The target was septation protein SpoVG from a Spirochaetota bacterium. Its site consisted of several strands and adjoining loops, where two phenylalanines lay among polar residues and numerous lysines and arginines. Every structure and every effect on binding described here came from computation, and none was measured experimentally.

The target sequence, possibly one domain of the protein, was: MHDIITEVRVFPKENLGKTLGFANITILDKFVVKNLRIVQGDKGIFIGMPSNKRKNGDFIDLFFPITQDARDLITNAILEKYKEISNDPSAVSS

The starting design, an 87-residue minibinder, was: SLAEEKLLEIFRKEQGREPDAMELISEEPDPRDPSNIDAMAEFKFEKDGKTYYYFVNAVFDKNGELVTLFELLYDEDGEVKYARVLN

In the starting model, five binder strands met the target. They covered its Phe11 and Phe22, formed salt bridges with its Arg9, Lys13 and Lys34, and made hydrogen bonds to residues including its Asn35 and Lys53. Each candidate carried one or two swaps in the parent sequence, meaning the best binder design up to that point, and was compared with it.

## Candidate 1: Ala83Ser

Benchmarked against the parent sequence, the Ala83Ser variant ranked higher for predicted binding. Ala83, on the binder's fifth strand, had shared a backbone hydrogen bond with target Lys53. Serine kept this bond and added others to the backbone of target Ser51 and Lys53, so its small hydroxyl probably reinforced the strand pairing. The swap was carried forward.

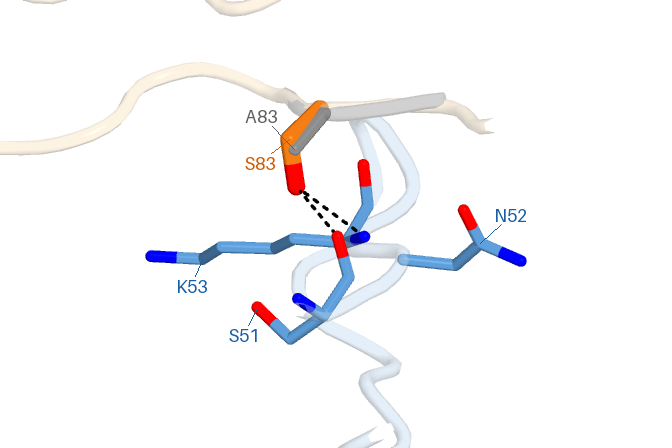
Ala83Ser beside target Ser51, Asn52 and Lys53, with the old side chain gray, the new one orange and target residues blue. The close-ups each come from a single predicted structure, whose polar contacts are dashed; the text counts only contacts that most of the models share.

## Candidate 2: Asn57Ile

The binder was altered by Asn57Ile, and its predicted grip on the target loosened greatly. Asn57, on the third strand, had hydrogen-bonded to target Asn35. An isoleucine side chain cannot do so, which may explain why no reliable binding arrangement emerged. Asparagine was retained.

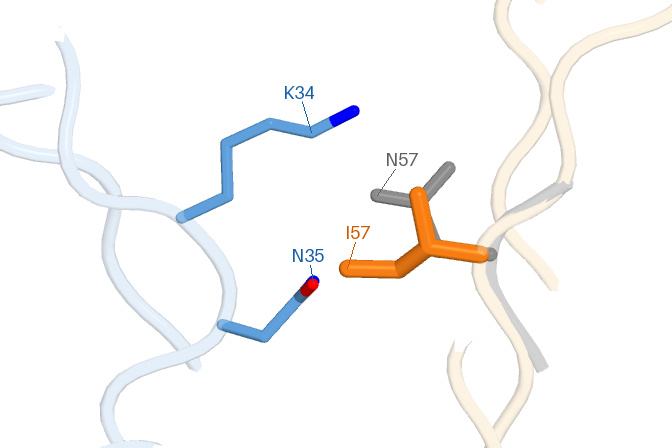
Asn57Ile laid onto the earlier design's pose, near target Lys34 and Asn35.

## Candidate 3: Leu72Asp

For Leu72Asp, the computed verdict was an impaired binder. Leu72, on the fourth strand, had rested against target Phe22 and Arg37. Aspartate formed a salt bridge with the arginine but lost the aromatic ring, while binder Tyr53 gained contact with target Asn15. Nonpolar packing appeared to be worth more here than a charge pair, and leucine stayed.

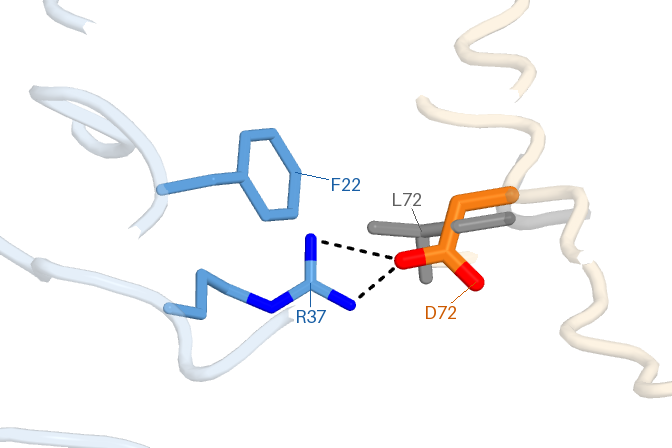
Leu72Asp with target Phe22 and Arg37.

## Candidate 4: Ser83Glu

The outcome of Ser83Glu was a large loss of predicted binding. The parent's serine had donated hydrogen bonds to the target backbone at Ser51 and Lys53, whereas the variant could not be placed with confidence. Glutamate is longer and its charged side chain has no donor, so it probably fitted poorly against that backbone. The swap was discarded.

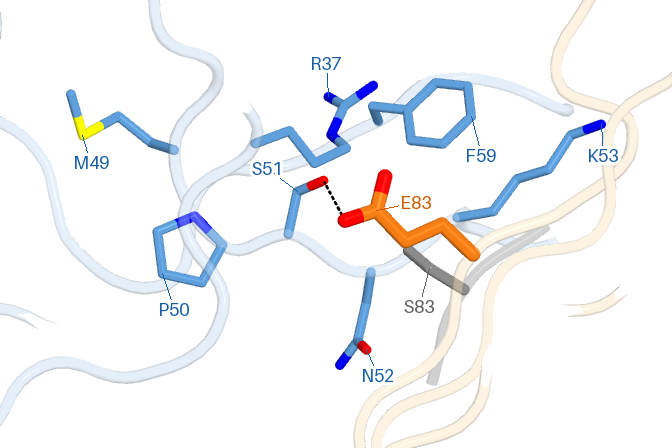
Ser83Glu amid target residues including Arg37, Ser51, Lys53 and Phe59.

## Candidate 5: Ser83Gln

Compared with the parent sequence, Ser83Gln ranked lower for modelled binding. Glutamine bonded to and lay against target Ser51 and preserved the backbone pairing with Lys53, but lost serine's additional bond to that lysine. Binder Leu72 also parted from target Arg37, suggesting that the extra bulk disturbed nearby packing. Serine remained.

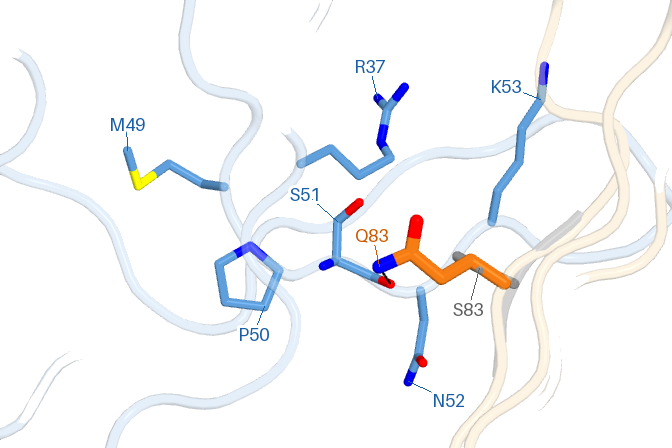
Ser83Gln with target Arg37 and the stretch from Met49 to Lys53.

## Candidate 6: Asn57Tyr

Introducing Asn57Tyr sharply weakened the binder's expected hold. A bulky ring replaced the compact amide that had bonded to target Asn35, and the resulting complex was too uncertain to interpret. Together with the isoleucine result, this suggested a need for a small polar residue, and the swap was dropped.

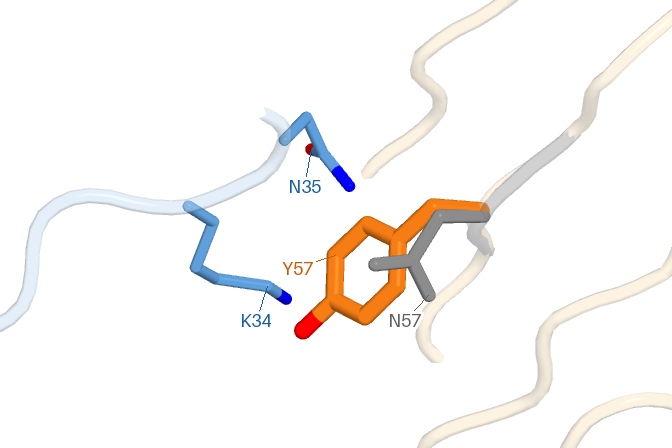
Asn57Tyr superimposed on the earlier design's pose, beside target Lys34 and Asn35.

## Candidate 7: Gly78Ala

The verdict on Gly78Ala was a predicted improvement. Gly78, in a binder loop, had only grazed target Thr19 and Arg37, whereas alanine packed against target Lys18. Binder Glu76 gained a backbone hydrogen bond with the same lysine, and binder Phe55 reached target Asn35. The methyl group may have both added contact and steadied a flexible loop. Alanine was adopted.

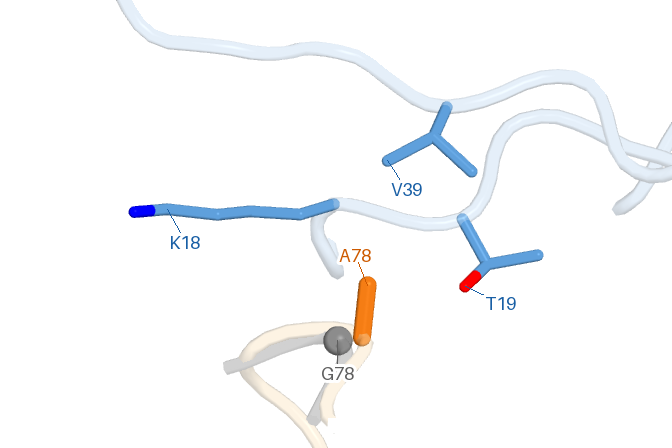
Gly78Ala near target Lys18, Thr19 and Val39.

## Candidate 8: Met40Val and Tyr82Glu

Together, Met40Val and Tyr82Glu brought a large loss of computed binding. Met40, on the second strand, had covered target Phe11, and Tyr82, on the fifth, had lain against target Lys55. Both swaps plausibly removed packing surface, but there was no trustworthy model of the complex, and their effects could not be separated. Neither was kept.

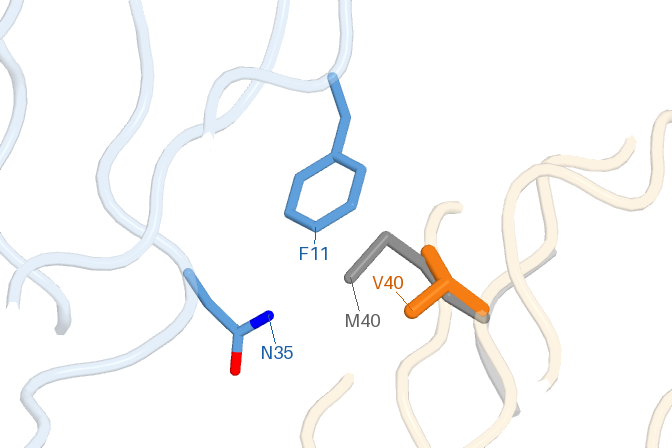
Met40Val laid onto the earlier design's pose, with target Phe11 and Asn35.

## Candidate 9: Phe55Arg

Set against the parent sequence, Phe55Arg ranked far lower for predicted binding. The phenylalanine, on the third strand, had contacted target Phe22 and Asn35; with arginine, the binder found no dependable placement. Trading an aromatic ring for a positive charge was probably costly against an already basic surface. The swap was rejected.

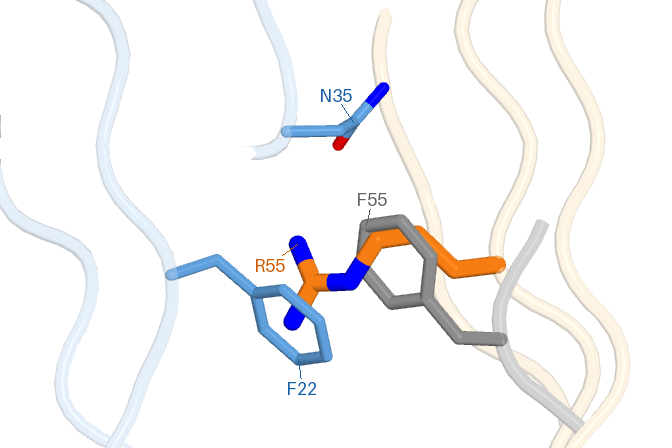
Phe55Arg with target Phe22 and Asn35.

## Candidate 10: Ala78Asn

With Ala78Asn, the binder's modelled grip loosened. Asparagine still touched target Lys18 and added hydrogen bonds to Thr19 and Arg37. However, binder Tyr53, Phe55 and Tyr74 lost their respective contacts with target Lys13, Asn35 and Phe22. Binder Glu23 also bonded to the backbone of target Glu14, bringing like charges close. The new bonds apparently failed to repay these costs, so alanine stayed.

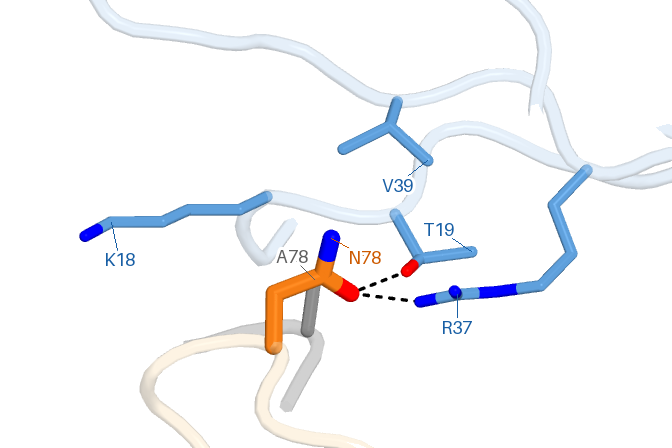
Ala78Asn among target Lys18, Thr19, Arg37 and Val39.

## Candidate 11: Glu28Lys

The Glu28Lys variant was predicted to be a severely impaired binder. Glu28, on the first strand, had formed a salt bridge with target Arg9. Reversing the charge presumably turned attraction into repulsion, although the variant's position on the target remained unresolved. Glutamate was retained.

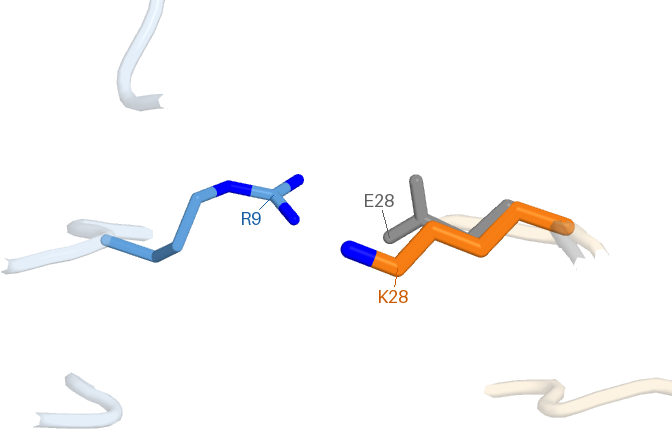
Glu28Lys overlaid on the earlier design's pose, beside target Arg9.

## Candidate 12: Leu72Met

The outcome of Leu72Met was a gain in predicted binding. Methionine touched target Phe22 and Arg37 just as leucine had, so the contacts did not explain the difference. Its longer, more flexible nonpolar chain may simply have fitted more comfortably. The swap entered the parent sequence.

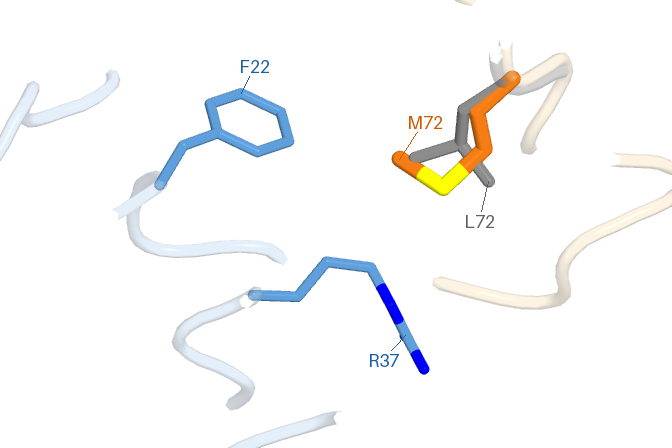
Leu72Met with target Phe22 and Arg37.

## Candidate 13: Pro31Arg and Phe55Tyr

Benchmarked against the parent sequence, the variant combining Pro31Arg and Phe55Tyr ranked higher for computed binding. Pro31, in a binder loop, had made no lasting target contact, whereas arginine formed a salt bridge with target Glu7. Tyrosine preserved the ring's packing on target Phe22 and Asn35 and added a hydrogen bond to Asn35, which binder Asn57 ceased to bond. Either swap or both could have supplied the gain, and both were carried forward.

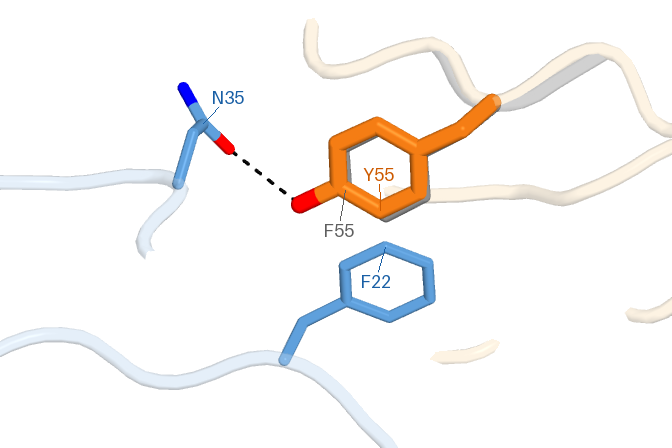
Phe55Tyr beside target Phe22 and Asn35.

## Candidate 14: Met40Phe

The binder was altered by Met40Phe, and its predicted grip slackened greatly. The new ring settled on target Phe22 in place of methionine's partner, Phe11. Binder Ser26 also left Phe11, binder Tyr53 left target Lys13, and binder Tyr55 lost its hydrogen bond to target Asn35. New contacts with target Val32 and Leu16 apparently did not compensate. The rigid ring seemed to have displaced the interface, and methionine was kept.

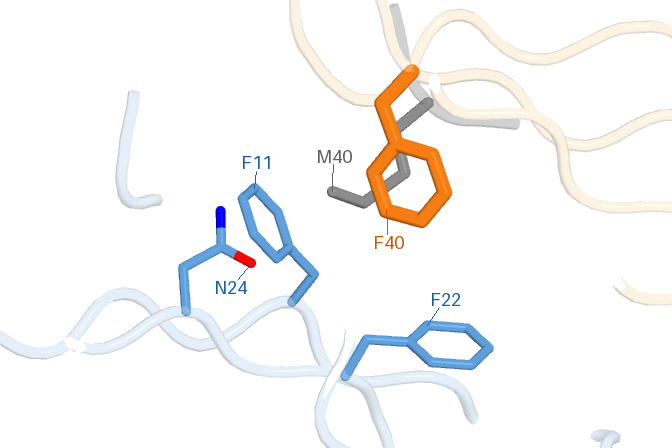
Met40Phe with target Phe11, Phe22 and Asn24.

## Candidate 15: Tyr55Phe and Tyr82Asp

For Tyr55Phe with Tyr82Asp, the computed verdict was a weaker binder. Phenylalanine kept its packing but lost the hydrogen bond to target Asn35, which binder Asn57 regained. Aspartate gave up tyrosine's contact with target Lys55 and only brushed Lys53 and Phe59. Binder Val80 shifted from Lys53 to Phe59, and binder Ser83 lost its side-chain bond to Lys53, although binder Lys81 gained a backbone bond there. Neither swap could be blamed alone, and both were discarded.

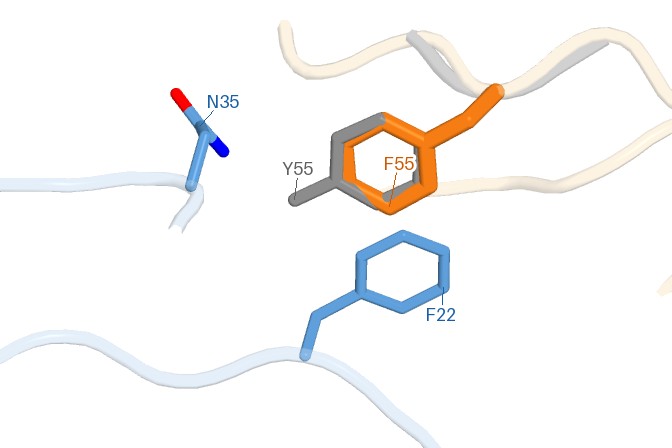
Tyr55Phe near target Phe22 and Asn35.

## Candidate 16: Tyr55Arg and Asn57Tyr

Combining Tyr55Arg and Asn57Tyr produced a large loss of predicted binding. Arginine still touched target Phe22 but no longer engaged Asn35. The new tyrosine kept the hydrogen bond that Asn57 had by then made to target Lys34, and also packed against it. Binder Tyr74 and Val80 gained contacts with target Lys13 and Arg37, respectively, while binder Ser26 left target Phe11. Both incoming residues had fared poorly at these positions before, so both may have contributed. Neither was adopted.

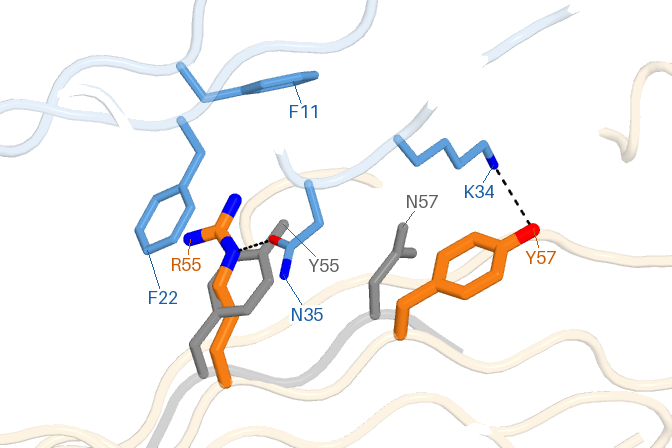
Tyr55Arg and Asn57Tyr with target Phe11, Phe22, Lys34 and Asn35.

## The resulting design and the preferences of the site

The best design overall was candidate 13, which carried Pro31Arg, Phe55Tyr, Leu72Met, Gly78Ala and Ala83Ser. It ranked far above the starting design for predicted binding, and its interface was modelled with confidence.

Its sequence was: SLAEEKLLEIFRKEQGREPDAMELISEEPDRRDPSNIDAMAEFKFEKDGKTYYYYVNAVFDKNGELVTLFEMLYDEDAEVKYSRVLN

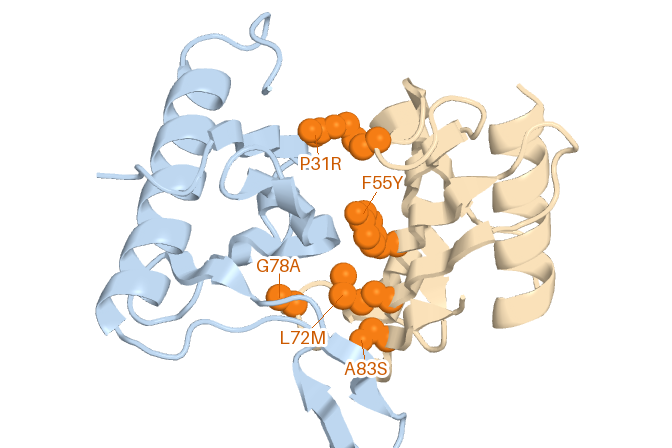
The whole final complex, with the target pale blue, the binder pale orange and the side chains that differ from the start as orange spheres.

The predictions favored a binder that covered both target phenylalanines with nonpolar surface. Binder Met40, alongside Ile25 and Ser26, lay on target Phe11, while the rings of binder Tyr55 and Tyr74 met target Phe22. Flexible methionine was preferred at position 72, against target Arg37 in the final model. Around this packing, the favored charges were complementary, with binder Glu28, Asp38 and Glu42 facing target Arg9, Lys34 and Lys13, and binder Arg31 facing target Glu7. Of these pairs, only the first was tested alone.

Elsewhere, the predictions favored compact binder residues: serine at 83 to bond to the target backbone, alanine at 78 against target Lys18, and asparagine at 57 near target Lys34 and Asn35. They disfavored the bulkier replacements tried at those positions, phenylalanine at 40, and positive charge at 28 or 55. Even on this basic surface, acidic residues fared poorly at 72 and 83, as they did at 82 in paired swaps. Added polar contacts were generally favored only where the existing packing survived.